The starting design is a helical minibinder of 83 residues that lays its third and fourth helices across a VRR-NUC domain-containing protein from Staphylococcaceae, covering strands, a helix and an adjoining loop. All structures and outcomes described here are computed, and none has been measured in an experiment.

Target sequence: MRENKIEQHLKNEIEKMNGMCLKFTSSIRGVPDRIILLPENRIYFVELKNEKGRLSKTQKYVHKQFKKLGVHVYVPYSKSEVDKFIDEVCKNGN

Starting design: DEEKEYQEKVQKVLNLLESEKDREIMRSAAEMVKDTPDLSMDATFFLDALIQGSELGDARAFDIFKNGTVKLAKKMMEIKAAQ

Folding the sequences together gives this model.
């Protein structure tokens, strides 16, 4: 349930900002599992983990490929890291 | 039959785009990167995102996915051309 609680926390915080937290499904292995939409055409990609989670080799590879396109994947491992993402990225308007 | 699935996703996206300029960008990018494994993987991801965005029924969400996907298509063509 721990990842589910982190997911619900992220969703709640994004909805407070008048945004959407969407679960994403793809035929491609290792892609981010959440897409965050915020007002003023902001998109963020998030791979949720719990505190014991690790990025797989496939996920690390995909995240590097996304970075070549200028797409950063955020990887919070806890509620506090979700809060940091919200405060430092989402509220900064980046 | 990966090529057929890829082309079906491309066609779905082309049908969702209203601008002929956007359609030409997407068509060109999809053809240009289809045989480059890393880029075709990225292309597949963003095709999936736009298709799923259209299914949400939220015009704001769709516009965000559309604009992001077109921008990334241009970036993919730049990367391929530099190879």
């Amino acid at each position: 349930m721990r990842e589910n609680k982190i997911e619900q926390h992220l969703k709640n915080e994004i909805e407070k900002m008048n945004g959407m937290c969407l679960k994403f499904t793809s035929s491609i292995r290792g892609v981010p599992d959440r897409i965050i939409l915020l007002p003023e055409n902001r998109i963020y990609f998030v791979e949720l983990k719990n505190e014991k989670g690790r990025l797989s080799k496939t996920q690390k590879y995909v995240h590097k490929q996304f970075k070549k396109l200028g797409v950063h994947v955020y990887v919070p491992y806890s509620k506090s890291e979700v809060d940091k993402f919200i405060d430092e990225v989402c509220k900064n308007g980046n | 039959d990966e090529e057929k699935e890829y082309q079906e996703k491309v066609q779905k996206v082309l049908n969702l785009l209203e601008s002929e300029k956007d359609r030409e960008i997407m068509r060109s990018a999809a053809e240009m990167v289809k045989d480059t494994p890393d880029l075709s993987m990225d292309a597949t991801f963003f095709l999936d995102a736009l298709i799923q965005g259209s299914e949400l029924g939220d015009a704001r969400a769709f516009d965000i996915f559309k604009n992001g996907t077109v921008k990334l298509a241009k970036k993919m063509m730049e990367i391929k051309a530099a190879q």

On binder helix 3, M41, F45 and F46 meet nonpolar target side chains, including F24, I28 and F66, while D48 and Q52 form hydrogen bonds with the target loop from T25 to S27. Helix 4 rests against target I35, L37, I43, L69 and V71. Each new design is made from the best so far, called the template.

M41W+T44Q is expected to hurt binding. In the template, M41 lies among target I28, Y61, V62 and Q65, and T44 also touches I28. Neither new side chain can be placed reliably, so contacts cannot explain the loss.

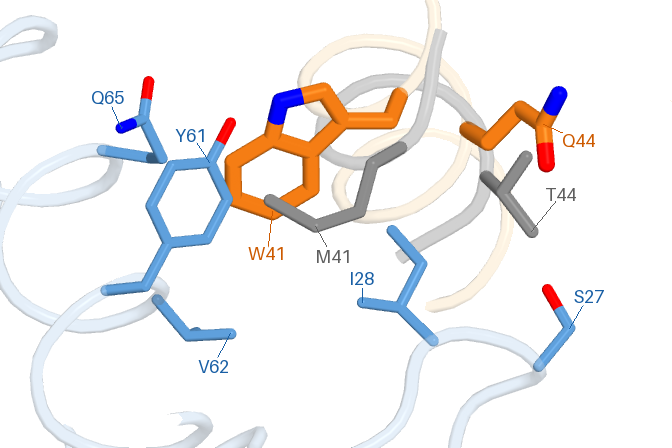
M41W+T44Q near target I28, Y61, V62 and Q65, with old side chains in gray, new ones in orange and target residues in blue. Each close-up shows one of several predicted models, with close polar atoms joined by dashes; a bond that most other predictions lack is treated as absent in the text.

D48E+L72V brings a large predicted gain and becomes the template. On helix 3, glutamate keeps the aspartate's hydrogen bonds to target S26 and the S27 backbone, and adds one to the S27 side chain, which binder K9 gives up. On helix 4, position 72 shifts from target V71 to L69, and N67 gains a hydrogen bond to target N41. The extra methylene may bring the carboxylate closer to the loop's donors, but the two mutations cannot be credited separately.

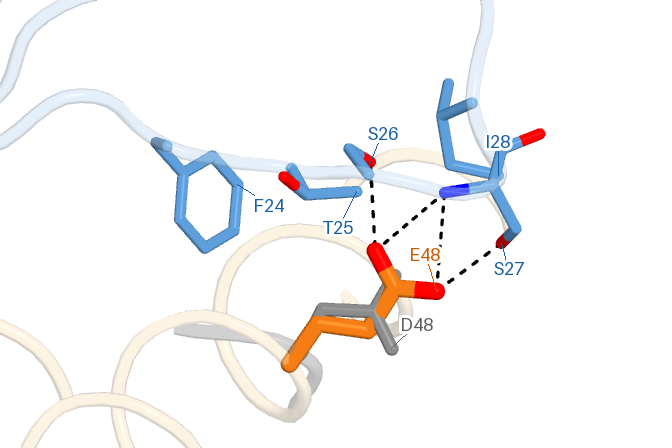
D48E beside target F24, S26 and S27.

D42M is predicted to boost binding and is carried forward. The aspartate on helix 3 lies against target F66 and L69; methionine keeps both contacts and adds Q65. A flexible nonpolar chain probably suits this patch better than a charge that must shed water to sit there.

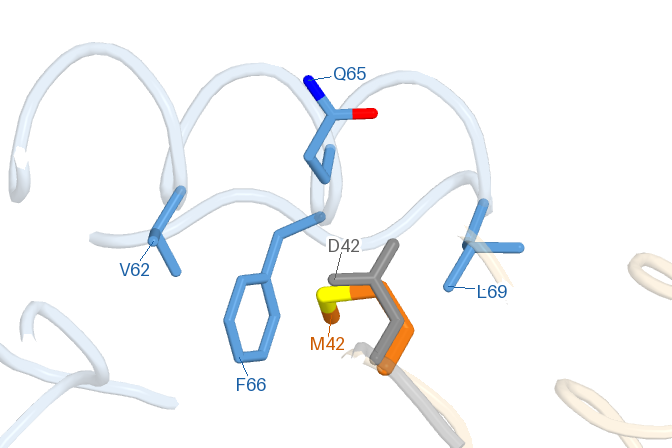
D42M with target Q65, F66 and L69.

F45I+G53I is superior by the score and becomes the template. Binder I45 keeps target V31 and F66, leaves the target's own F45, and picks up F24 and I28. Farther along helix 3, I53 reaches target L22, where glycine has no lasting contact. Better fit, added nonpolar surface or a steadier helix could each contribute.

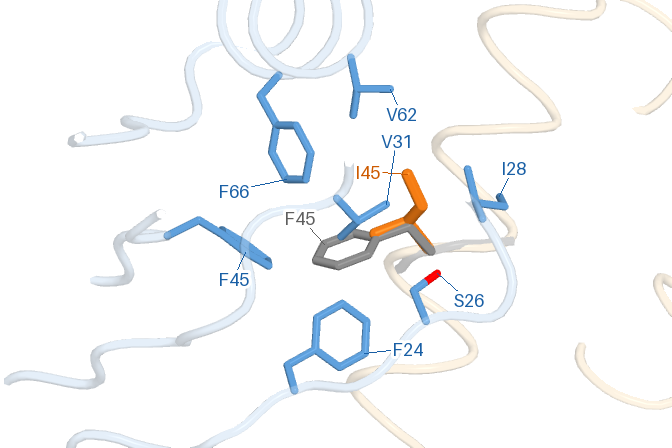
Binder F45I among target F24, I28, V31 and F66.

T44F+V72F makes no appreciable predicted difference, and the template stays. F44 touches target I28 as threonine does, while F72 trades target L69 for V71. Binder F46 loses target F66, so the added bulk seems to rearrange packing more than extend it.

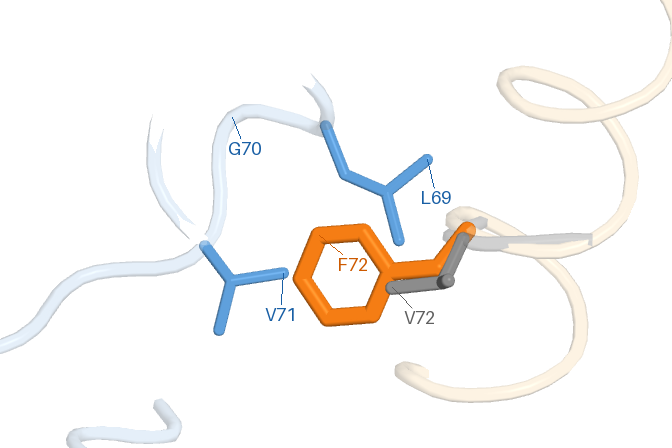
V72F near target L69 and V71.

K75A+I79L is predicted to be tolerated, but is not kept. Alanine gives up most of the lysine's contact with target L69, while leucine, a turn along helix 4, settles against K68 and L69, which isoleucine only grazes. The two effects may cancel.

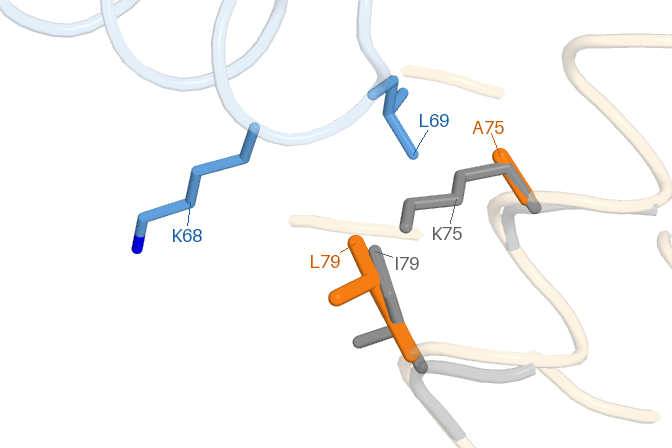
K75A+I79L beside target K68 and L69.

With I45T+I53R comes a large predicted loss. Of the four target residues around binder I45, threonine retains only F24. R53 still touches target L22 and adds a hydrogen bond to the K23 backbone, but binder L56 loses L22. Both mutations put polar groups against nonpolar surface, a plausible cost that this pair alone cannot apportion.

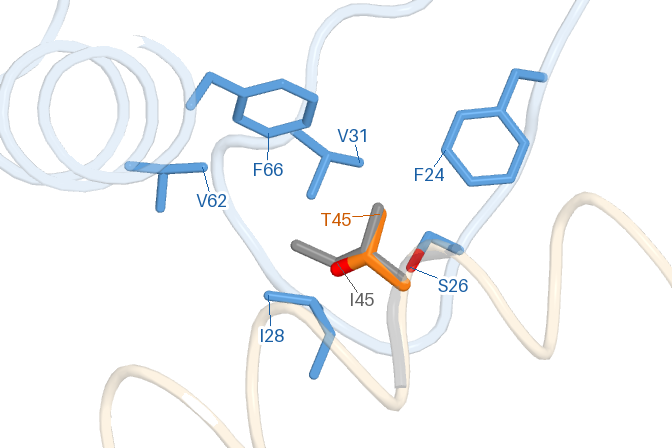
I45T among target F24, I28, V31 and F66.

F65V+N67H is level with the template by the score and is set aside. Binder F65 spans target I35, L37, I43 and F45, whereas valine reaches only L37. Histidine stays against target N41 without the asparagine's hydrogen bond. The contacts do not explain why these losses on helix 4 cost so little.

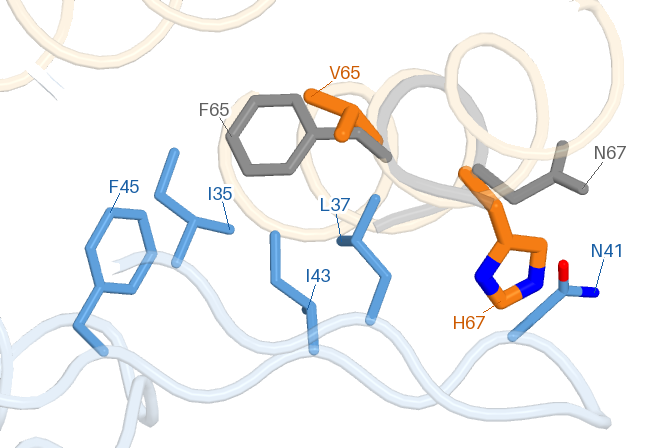
F65V+N67H facing target I35, L37, N41, I43 and F45.

F46N+K75W is predicted to be severely damaging. Binder F46 sits against target F45, F66 and V71, and asparagine holds none of them. Tryptophan keeps the lysine's contact with target L69 and adds a hydrogen bond to the K68 backbone. Since position 75 also accepts alanine, removing the ring from an aromatic cluster is the likelier cause, though a penalty from tryptophan is not excluded.

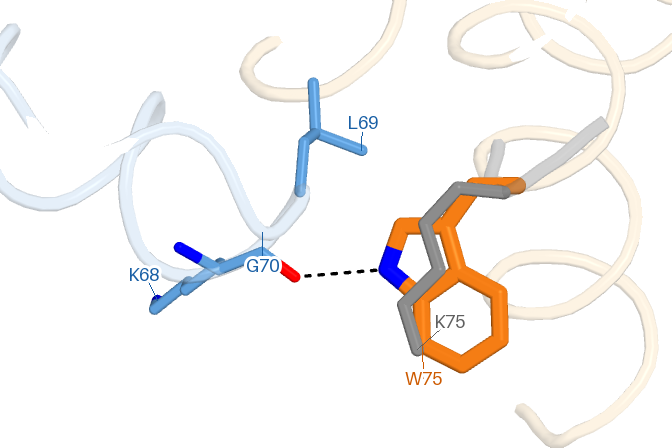
K75W next to target K68 and L69.

K75L alone is expected neither to help nor to hurt, and is not adopted. Leucine lies against target L69 much as the lysine does, which suggests that the positive charge contributes little here.

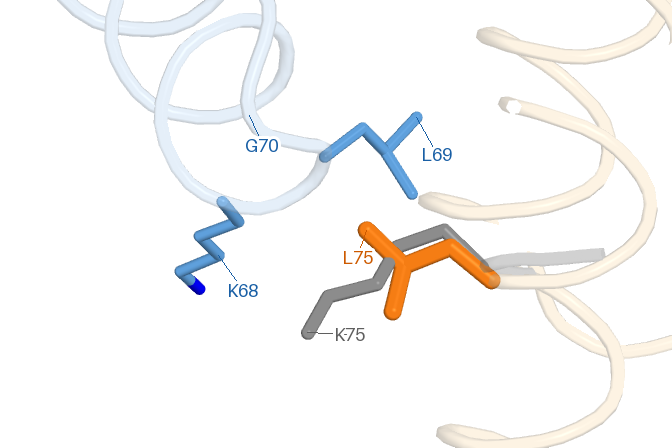
K75L next to target K68 and L69.

D38N+I45T leaves predicted binding about the same, so the template stands. D38 donates no hydrogen but accepts a bond from target Y61 and touches Q65; asparagine instead forms a hydrogen bond with Q65. T45 keeps target F24 and V31 while losing I28 and F66. Threonine is thus acceptable in this setting, which points to I53R, alone or in combination, as the source of the loss in I45T+I53R.

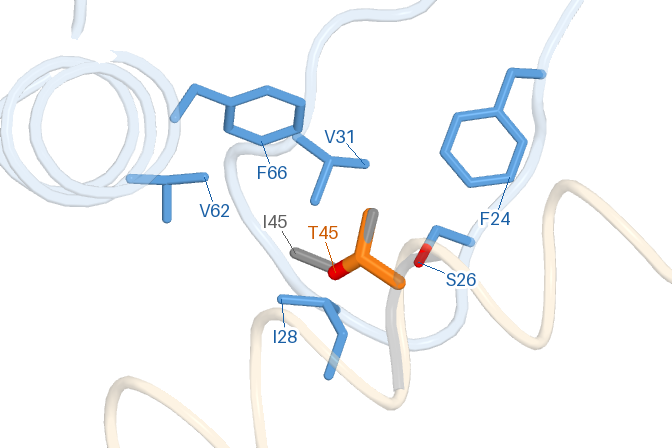
I45T with target F24, I28, V31 and F66.

S28T is neutral by the score and is not retained. The position lies on binder helix 2, and neither serine nor threonine makes a persistent contact with the target.

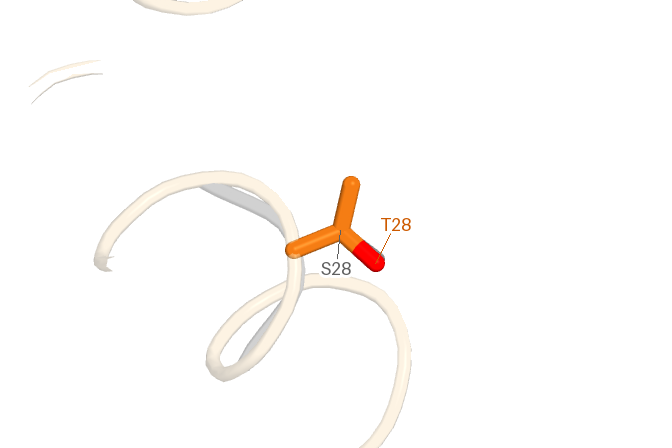
S28T, with no target residue near enough to draw.

For M42T+Q52Y there is neither a predicted gain nor a loss, and the template is unchanged. Threonine keeps target F66 and L69 but lets go of Q65. Tyrosine stays on target F24, adds contact with K23, and exchanges the glutamine's hydrogen bond to the T25 backbone for one to that of K23. Being uncharged may be enough at position 42, although the tyrosine could be masking a cost.

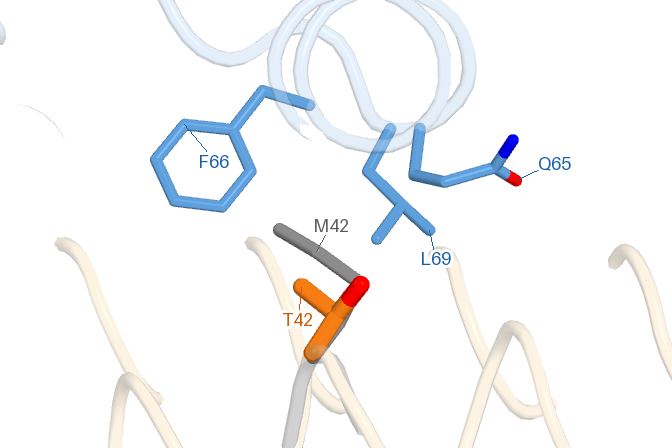
M42T with target Q65, F66 and L69.

M32S+V72I is predicted to be tolerated without benefit and is left aside. Position 32, on helix 2, has no stable target contact in either form. Isoleucine adds target V71 to the valine's L69, so a little more packing here appears to count for little.

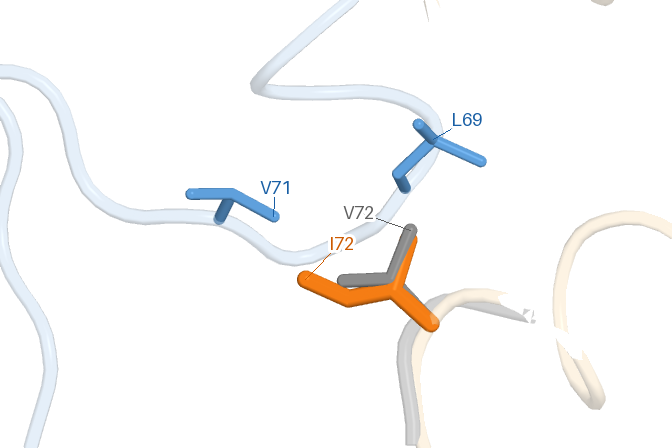
V72I beside target L69 and V71.

E48N+Q52T is predicted to diminish binding. Asparagine keeps target F24 and the hydrogen bond to S26 but loses the bonds to S27. Threonine gives up the glutamine's hold on target F24 and the T25 backbone. Both side chains are shorter and position 48 also loses its charge, so a looser grip on the loop is a reasonable inference, with neither mutation singled out.

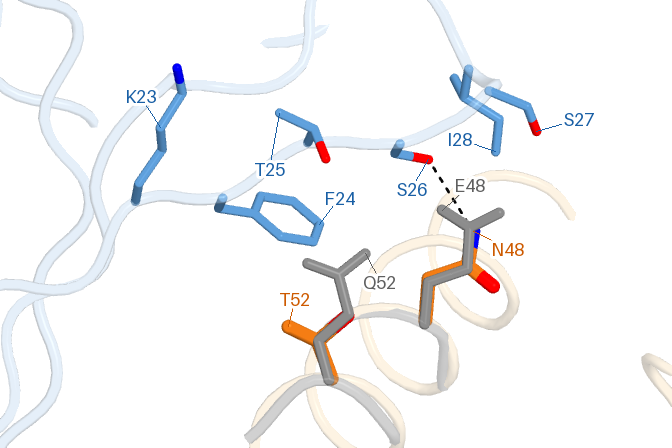
E48N+Q52T along target F24, T25, S26 and S27.

I45V+F65M matches the template by the score and does not replace it. Valine holds target F24, I28 and V31 but falls short of F66. Methionine keeps target L37 and I43 while losing I35 and F45. Both sites seem to accept a smaller nonpolar side chain.

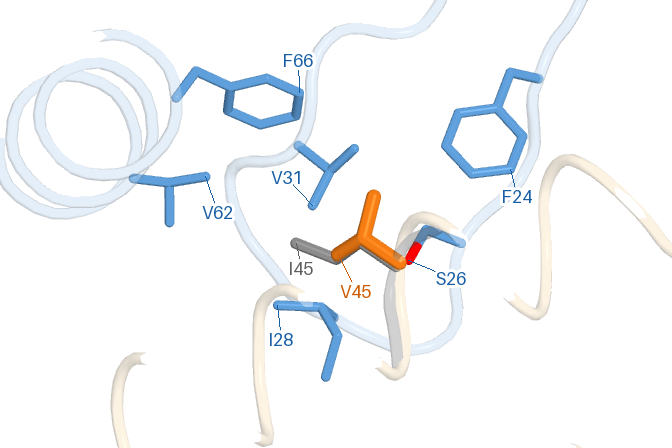
I45V among target F24, I28, V31 and F66.

A61E has no clear effect on predicted binding and is not kept. The alanine on helix 4 touches target M20, and glutamate extends to L37 as well. Any benefit from the added contact may be offset by placing a charge near nonpolar residues.

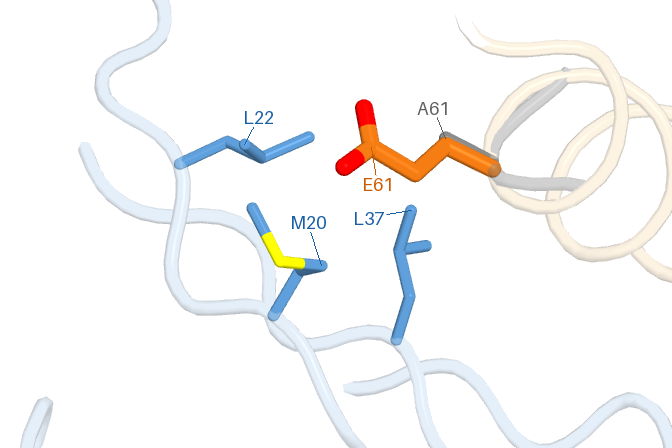
A61E near target M20, L22 and L37.

L56M is predicted to be neutral, leaving the template in place. Both side chains rest on target L22 from helix 3, consistent with an exchange between nonpolar residues of similar size.

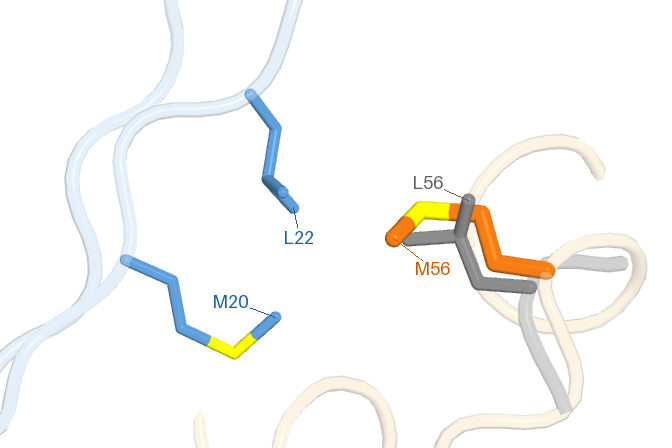
L56M beside target M20 and L22.

The best design overall carries D42M+F45I+D48E+G53I+L72V. It is far superior to the start by the score, and its interface is modelled with confidence.

Final design: DEEKEYQEKVQKVLNLLESEKDREIMRSAAEMVKDTPDLSMMATIFLEALIQISELGDARAFDIFKNGTVKVAKKMMEIKAAQ

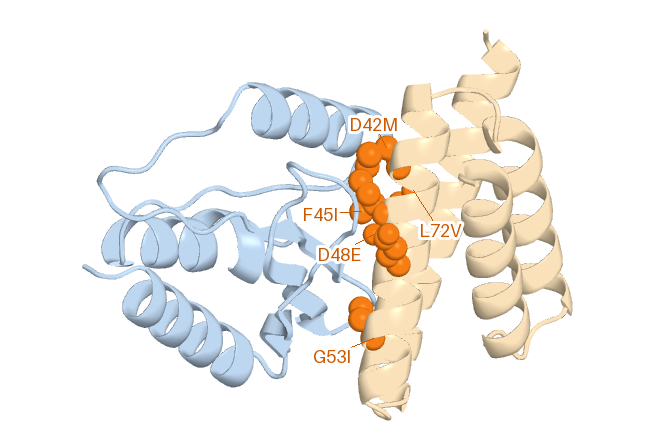
The final complex, with the target in pale blue, the binder in pale orange and side chains that differ from the start as orange spheres.

The predictions favor a binder whose helix 3 combines nonpolar packing with a polar grip on the target loop. The packing calls for phenylalanine at binder position 46 against target F45, F66 and V71, an uncharged residue such as methionine at 42, a compact branched one such as isoleucine or valine at 45, and isoleucine at 53 over target L22. The grip calls for glutamate at 48 to reach target S26 and S27, and a residue at 52, glutamine or tyrosine, long enough to bond to the target backbone. Several of these preferences are inferred from paired mutations.

Helix 4 covers more nonpolar surface but is permissive, accepting varied side chains at 61, 65, 67, 72, 75 and 79. The changes to avoid lie mainly on helix 3: aspartate at 42, tryptophan at 41 together with glutamine at 44, shortening both 48 and 52, and probably a small polar residue at 46 or arginine at 53.